The target was a DUF2795 domain-containing protein from Eubacteriales, possibly just one domain of it: MMTKPSYPAFFHNIHRALRDVEYPITKEALLELVKDRDVRVDWNVTVPLSTMIEPIPQESFSCAADFYCRYIASLGN

The starting binder was a nanobody, numbered here sequentially rather than by an antibody scheme: QVQLQESGGGLVQPGGSLRLSCAASGSSISNYKMGWYRQPPGKQREWVATINSNDYIQYADSVKGRFAISRDNAKNTVYLQMNDLKPEDTAVYYCNAESVGLFSWGQGTQVTVSS

Here is the predicted structure of the unmutated complex.
């Protein structure tokens, strides 16, 4: 397998997949809303959107920026 | 940059087991969401399992109860224990390290389940 190219649309695809979310929202309600959604995260790779949300420890999100901040923190550091 | 190298693939009979390893270099896996994906013949690469930096583990429904992901930060290695293998598990298995907006991949290791 070659080193993969960067996938510049990654955050755009996540944003589009969450366009119908009305904030504030609980994690539980968000997971129910997106339970059947996939998101493309690389050229030929999709993942269930729930895999990004489930590890986030917070139980609610006040706005989209809050969600993205919490998501990024959940990836590790 | 993190570099990933998979090993442990092979030919196995239905019902058998294999353990895949993913050795990382260039960076510590403790800082990444690590995962296993697979590409069955003629299909797109699909998600199998992930373990995040806080040891939160998730599995695709098709492998729950049969596969187990783990990591050993001291060896900088991620594992996929695959039990009760079925012909539909036949695929090239890829290790993945995810950071914000970037997926790093290994070269893949072939797993073939056939009688």
């Amino acid at each position: 397998m070659m080193t993969k190219p960067s996938y510049p649309a990654f955050f755009h695809n996540i944003h589009r997949a969450l366009r119908d979310v009305e904030y504030p929202i609980t994690k539980e309600a968000l997971l129910e809303l997106v339970k059947d959604r996939d998101v493309r995260v690389d050229w030929n790779v999709t993942v269930p959107l729930s895999t990004m949300i489930e590890p986030i420890p917070q139980e609610s999100f006040s706005c989209a920026a809050d969600f993205y901040c919490r998501y990024i923190a959940s990836l590790g550091n | 940059q993190v570099q990933l190298q998979e090993s442990g693939g092979g030919l196995v009979q239905p019902g058998g087991s294999l353990r895949l390893s993913c050795a990382a270099s260039g960076s510590s896996i403790s800082n990444y969401k690590m995962g296993w994906y697979r590409q069955p013949p003629g299909k797109q690469r699909e998600w199998v399992a992930t373990i995040n930096s806080n040891d939160y583990i998730q599995y695709a429904d098709s492998v729950k109860g049969r596969f187990a992901i783990s990591r050993d930060n001291a060896k900088n290695t991620v594992y996929l224990q695959m039990n009760d293998l079925k012909p539909e598990d036949t695929a090239v298995y890829y290790c993945n390290a995810e950071s914000v907006g970037l997926f790093s991949w290994g070269q893949g290791t072939q797993v073939t389940v056939s009688s």

The site combined a hydrophobic strand region (Val41, Val45, Val47), helical residues (Phe11, Thr51, Glu54, Tyr71, Leu75) and neighboring loops. The nanobody's framework lay against the strands through Tyr37, Trp47 and Trp105. Its CDR1 and CDR2 loops met the helices, while CDR3 reached both regions.

All the structures and binding outcomes here came from computation, and none was measured. Each step made one or more substitutions in the nanobody and was compared with the parent sequence, meaning the best design up to that point.

The first step, Phe103→His in CDR3, gave a much poorer predicted binder. Phe103 had rested against the target's Val41, and the variant could not be placed on the target with confidence. Histidine keeps a flat ring but is smaller and more polar, which probably made it a poor partner for valine.

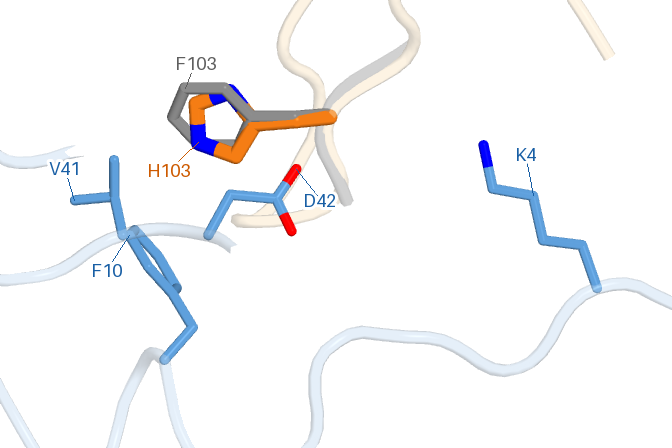
Phe103→His near the target's Phe10, Val41 and Asp42, with the old side chain in gray, the new one in orange and target residues in blue. These views use one predicted model apiece and draw its polar contacts as dashes; the text follows the consensus of the predictions, so the two can differ.

Asn52→Tyr in CDR2 underperformed badly in silico. The asparagine had only grazed the target's Pro55 and Ser74, and no reliable pose emerged with tyrosine. Light contact does not guarantee spare room, and the large ring may not have fitted.

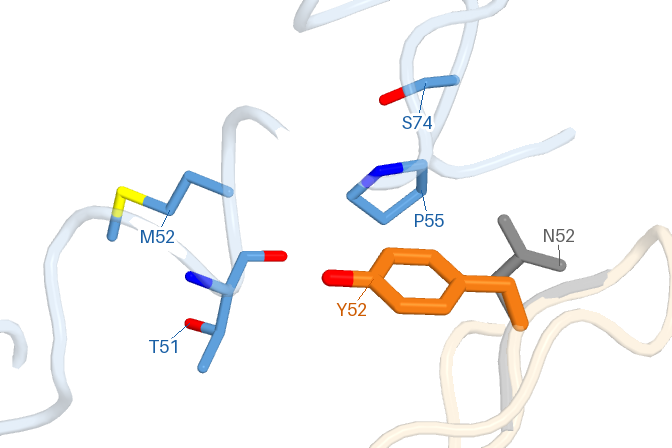
Asn52→Tyr laid onto the parent's pose, near the target's Pro55 and Ser74.

With Lys33→Trp in CDR1, the design was far inferior by the score. Lysine had done two jobs, hydrogen-bonding to the backbone of the target's Thr51 and lying against its Leu75. The variant's placement was uncertain, perhaps because a rigid indole cannot imitate a flexible chain with a hydrogen-bond donor at its tip.

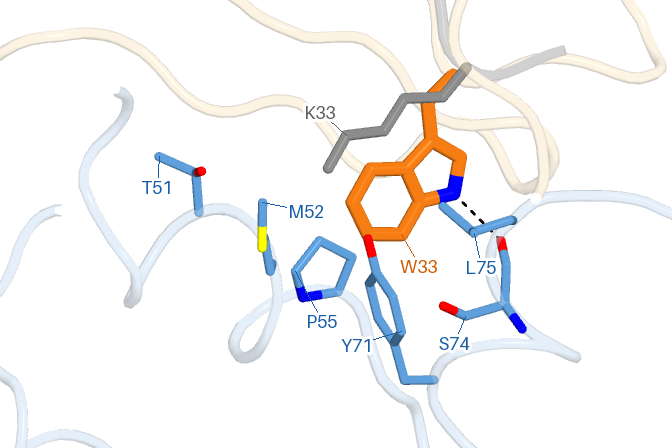
Lys33→Trp near the target's Thr51 and Leu75.

Gly101→Ala/Leu102→Val/Phe103→Leu, all in CDR3, made a far poorer predicted binder. Gly101 and Leu102 had merely brushed the target's Phe10 and Lys4, respectively, leaving Phe103 on Val41 as the only substantial contact among them. Losing that ring was a plausible cause, but without a dependable pose or separate tests, no single substitution could be blamed.

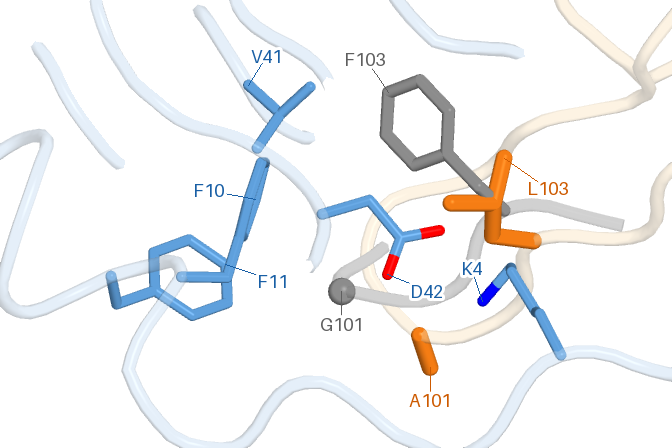
Phe103→Leu and Gly101→Ala laid onto the parent's pose, near the target's Phe10, Phe11 and Val41.

Lys33→Met/Val100→Met/Phe103→Tyr also underperformed by a wide margin in silico, and its binding mode was unresolved. Methionine lacked the amine with which Lys33 could bond to the target's Thr51. A longer chain replaced Val100 of CDR3 against the target's Phe11 and Leu75, and tyrosine added a hydroxyl to the ring beside its Val41. Any of these could have contributed.

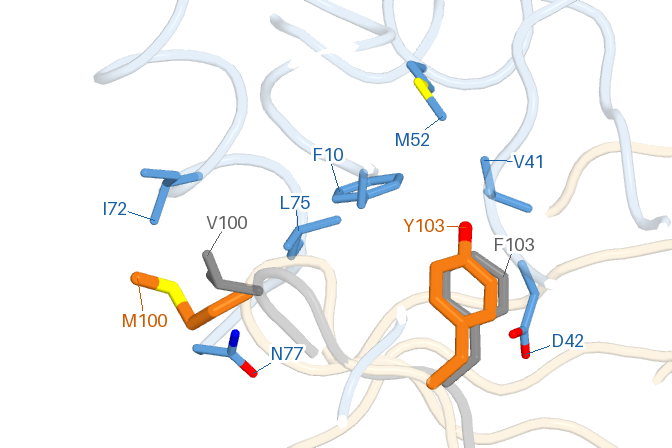
Phe103→Tyr and Val100→Met near the target's Phe10, Val41, Ile72 and Leu75.

Phe103→Lys on its own was greatly inferior by the score. No trustworthy complex was found once a charged, flexible chain replaced the ring on the target's Val41. Together with the histidine result, this suggested that the position needed a large nonpolar surface.

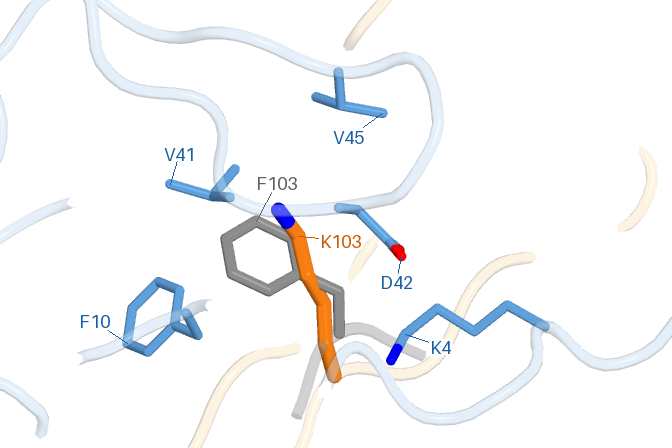
Phe103→Lys laid onto the parent's pose, near the target's Phe10, Val41 and Asp42.

Ser53→Gly in CDR2 produced a better predicted binder. Serine had made only glancing contact with the target's Leu75 and Gly76, whereas glycine formed a backbone-to-backbone hydrogen bond with Leu75. In CDR1, the nanobody's Ser30 gained the same kind of bond with the target's Asn77. Removing the side chain probably let the loop bend or approach closely enough to pair with the end of the target chain. The Gly53 design became the parent sequence.

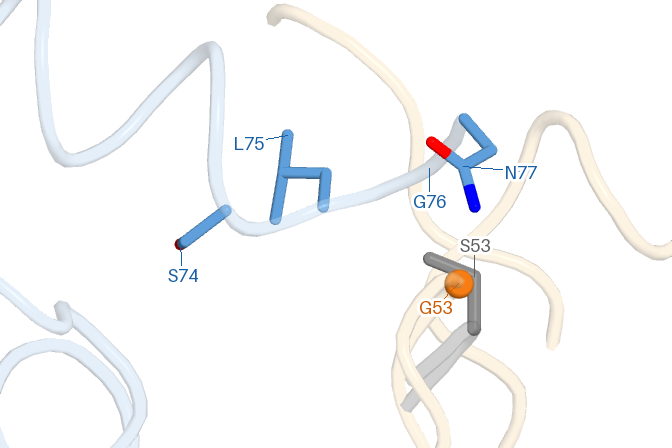
Ser53→Gly near the target's Leu75, Gly76 and Asn77.

Ser30→Ala performed about the same as the new parent in silico. The bond to the target's Asn77 survived, as expected for an interaction between backbones, so the serine hydroxyl appeared dispensable.

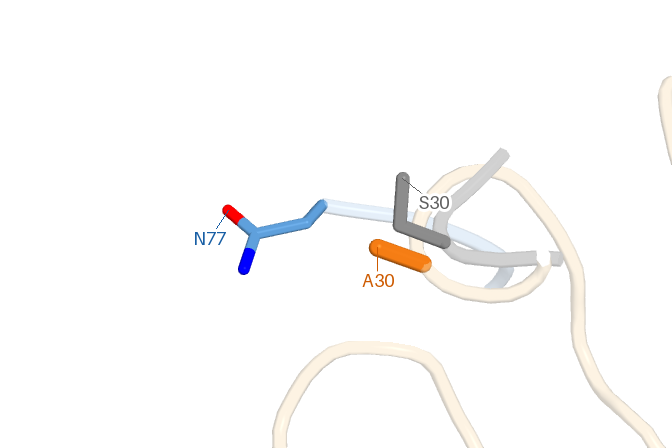
Ser30→Ala beside the target's Asn77.

Ser30→Thr was likewise level by the score. The branched side chain kept the backbone bond to the target's Asn77 and added no new contact. The position seemed indifferent among these small residues, and the parent retained serine.

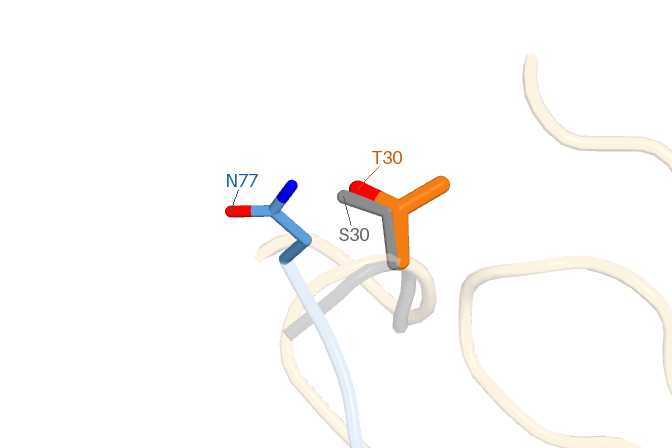
Ser30→Thr beside the target's Asn77.

Gly53→Thr/Tyr56→Ser/Val100→Thr was a much poorer predicted binder, with no convincing placement on the target. It put a branched side chain where glycine had paired with the target's Leu75 and removed the CDR2 ring that covered its Glu54 and Pro55. It also made position 100 more polar, where valine in this parent leaned on the target's Phe11 and Ile72. Each was a possible liability, though their effects could not be separated.

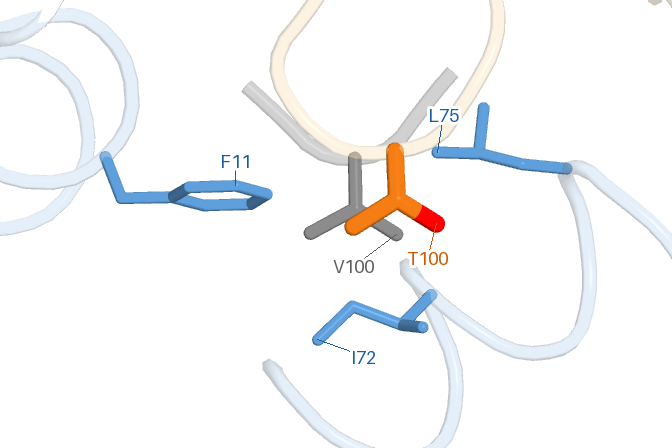
Val100→Thr near the target's Phe11, Ile72 and Leu75.

Glu98→Trp in CDR3 heavily underperformed the parent in silico. Glutamate had hydrogen-bonded to the target's Tyr71 while nestling against its Leu75. Tryptophan is much bulkier and has no comparable acceptor for a tyrosine hydroxyl, which may explain why the variant had no well-defined pose.

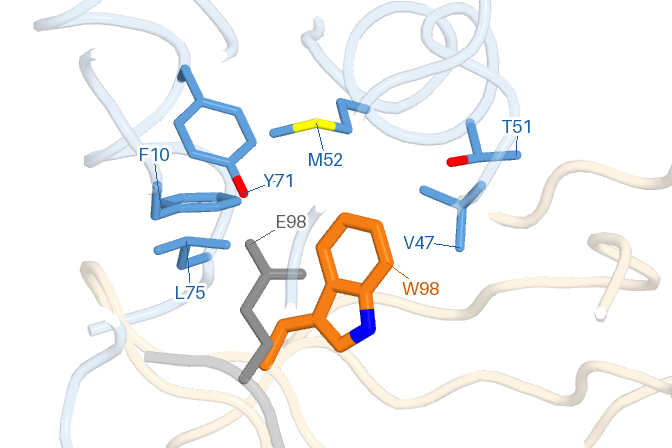
Glu98→Trp near the target's Tyr71 and Leu75.

Gly53→Asn/Tyr56→His/Val100→Phe was far inferior by the score, and the nanobody shifted on the target. Asn53 touched the target's Gly76 instead of bonding to Leu75, His56 made no lasting contact, and Phe100 reached the target's Ile72 but not Phe11. The nanobody's Phe103 picked up the target's Met52, but its Ser30 and Gln58 lost their bonds to the target backbone, and its Tyr37 left the target's Val45. The disruption thus spread well beyond the substituted positions.

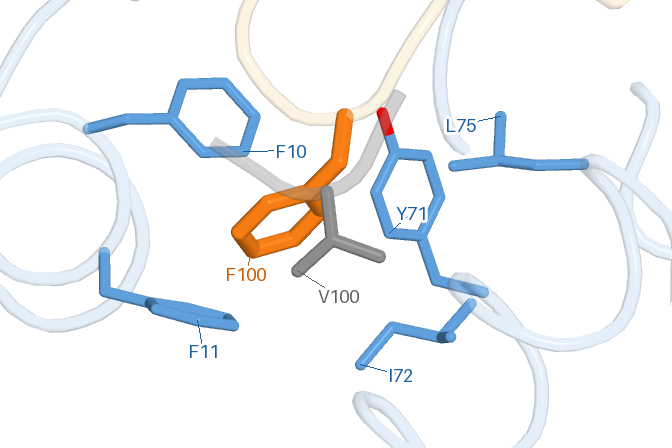
Val100→Phe near the target's Phe11, Ile72 and Leu75.

Tyr32→Leu/Tyr56→Phe/Gln58→His yielded a far poorer predicted binder. Position 32 in CDR1 stayed marginal, but Phe56 did not keep tyrosine's hold on the target's Glu54 and Pro55. Gln58 in CDR2 had hydrogen-bonded to the target's Glu54 and Thr51 backbone, while histidine only sat against Pro55. The Ser30 bond and Tyr37's contact with the target's Val45 went too. Even these conservative-looking substitutions may have removed polar groups that helped seat CDR2.

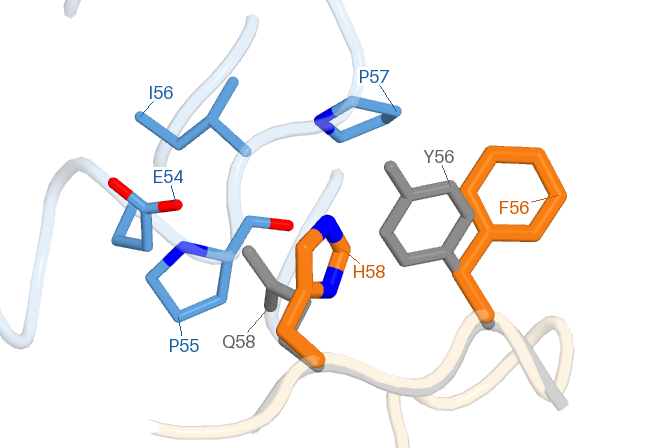
Gln58→His and Tyr56→Phe near the target's Glu54 and Pro55, with the parent laid onto the new pose.

Glu98→Met/Val100→Leu/Phe103→Val underperformed sharply in silico. In a displaced pose, Met98 lay on the target's Met52 and had no bond to Tyr71. Leu100 added the target's Tyr7 to valine's contacts, while Val103 kept only Phe10 of the two target residues that Phe103 had covered in the parent, Phe10 and Val41. The nanobody's Asn31 and Lys33 found new hydrogen bonds, but the Lys33 bond to the target's Thr51, the Ser30 bond and some Tyr37 packing disappeared. The new contacts apparently did not make up for the old arrangement.

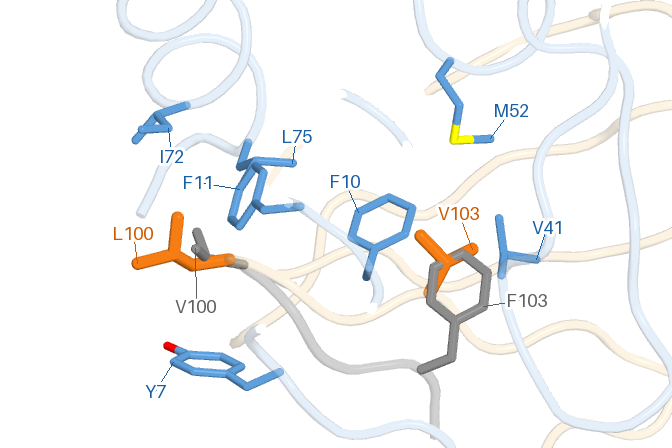
Val100→Leu and Phe103→Val near the target's Tyr7, Phe10, Phe11 and Val41.

Asn54→Gln/Val100→Leu/Gly101→Ala outperformed the parent in silico. In CDR2, Asn54 had only skimmed the target's Asn77, and the longer glutamine hydrogen-bonded to the backbone of its Gly76. Ala101 turned glycine's faint contacts into packing against the target's Phe10 and Phe11, plus a backbone-to-backbone bond with Phe10. The nanobody's Glu98 also gained contact with that ring, although Leu100 touched the target more lightly than valine had.

The contacts pointed to Gln54 and Ala101, but neither was tested alone. Ala101 and Leu100 had each appeared in a much poorer predicted binder, both times alongside the loss of Phe103, so context evidently mattered. All three substitutions were carried into the new parent sequence.

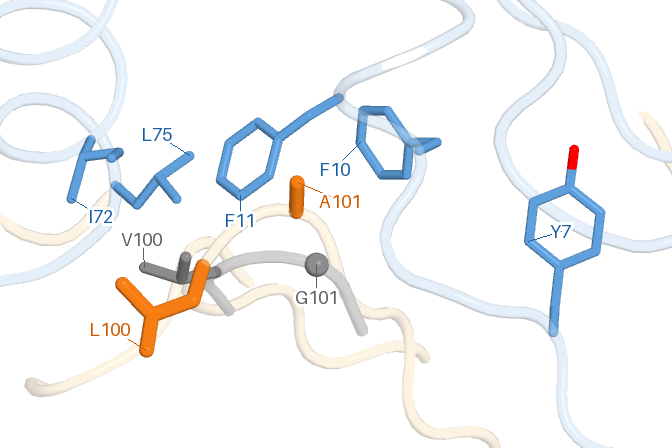
Gly101→Ala and Val100→Leu near the target's Phe10, Phe11, Ile72 and Leu75.

Tyr56→Ile/Glu98→Arg/Ala101→Lys was far inferior by the score and could not be positioned reliably. It removed the ring over the target's Pro55, replaced the acceptor for its Tyr71 with a positive charge, and put another charge beside its Phe10 and Phe11. Long cationic chains may have suited that largely nonpolar surface poorly, though the loss of Tyr56 could also have mattered.

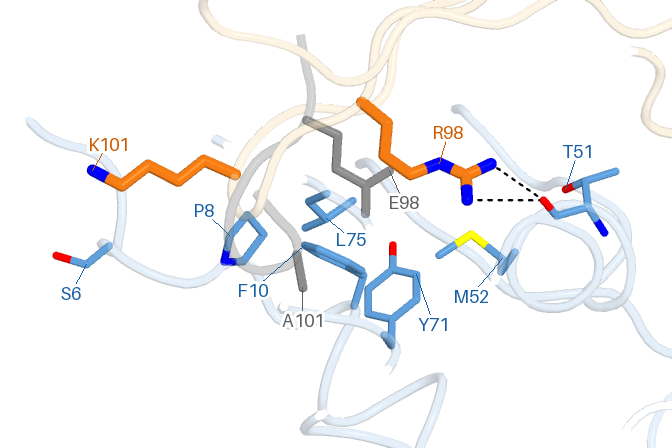
Glu98→Arg and Ala101→Lys near the target's Phe10, Tyr71 and Leu75.

Lys33→Val/Gln54→His/Ser104→Val gave a much poorer predicted binder. Val33 still touched the target's Leu75 but lost the parent's hydrogen bonds to the backbones of Thr51 and Leu75. His54 bonded to the target's Ala73 backbone instead of Gly76, and position 104 in CDR3 stayed out of steady contact. The nanobody's Trp47 and Leu100 gained some packing, but Ser30 lost its bond and Glu98 let go of the target's Tyr71 and Leu75. Extra nonpolar contact seemed a poor trade for those hydrogen bonds.

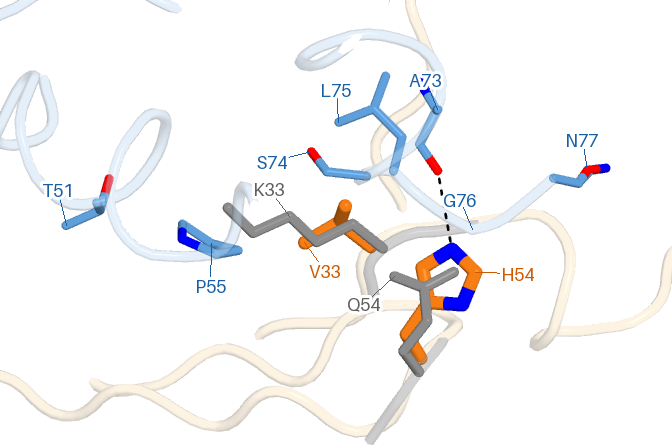
Gln54→His and Lys33→Val near the target's Thr51, Ala73, Leu75 and Gly76.

Ser30→Asp/Ser99→Ala/Phe103→Val underperformed by a large margin in silico. Asp30 kept its backbone bond and made additional contacts with the target's Asn77, while position 99 in CDR3 remained peripheral. Val103, however, held neither the target's Phe10 nor its Val41. The nanobody's Trp47 and Gln107 gained contacts, but Lys33 lost its bond to the target's Thr51, and framework Arg45 came close to the target's like-charged Lys4. Given the single substitutions at 103, the missing ring was the likeliest cause.

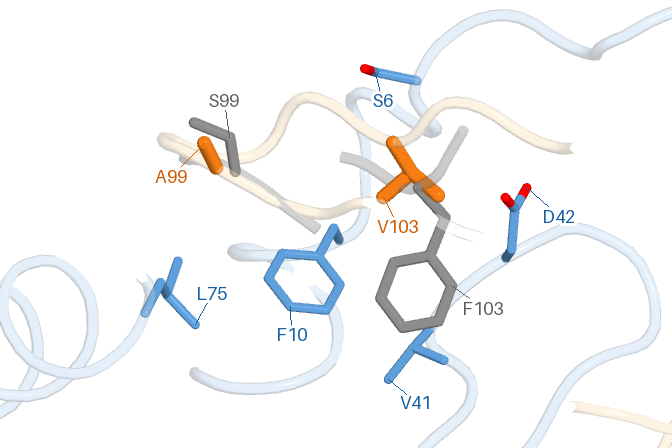
Phe103→Val and Ser99→Ala near the target's Phe10, Val41 and Leu75.

The best design overall carried Ser53→Gly/Asn54→Gln/Val100→Leu/Gly101→Ala. It was a far better predicted binder than the starting nanobody, and its interface was modelled with confidence: QVQLQESGGGLVQPGGSLRLSCAASGSSISNYKMGWYRQPPGKQREWVATINGQDYIQYADSVKGRFAISRDNAKNTVYLQMNDLKPEDTAVYYCNAESLALFSWGQGTQVTVSS

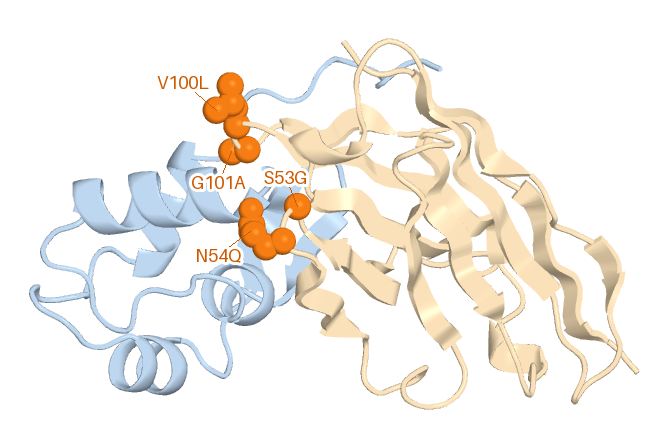
The final complex, with the target in pale blue, the nanobody in pale orange and the side chains that differ from the start as orange spheres.

For this target, the predictions favored a binder that combined nonpolar packing with well-placed hydrogen bonds. On the nanobody, that meant phenylalanine at 103 over the target's Phe10 and Val41, lysine at 33 reaching its Thr51 backbone, and glutamate at 98 accepting a bond from its Tyr71. Tyr56 and Gln58 held the target's Glu54 and Pro55, although they were only ever changed in combinations. Framework Tyr37, Arg45, Trp47 and Trp105 completed the interface and were never varied.

The predicted gains came with close contact to exposed target backbone. Glycine at nanobody position 53 paired with the target's Leu75, supported by a small residue such as asparagine at 52. Glutamine at 54, leucine at 100 and alanine at 101 were favored as a set, adding bonds to the target's Gly76 and Phe10. Position 30 bonded through its backbone and accepted serine, alanine or threonine.

The predictions argued against bulky aromatics at nanobody positions 33, 52 and 98, against polar or charged replacements for Phe103, and against exchanging the established hydrogen bonds for extra hydrophobic contact.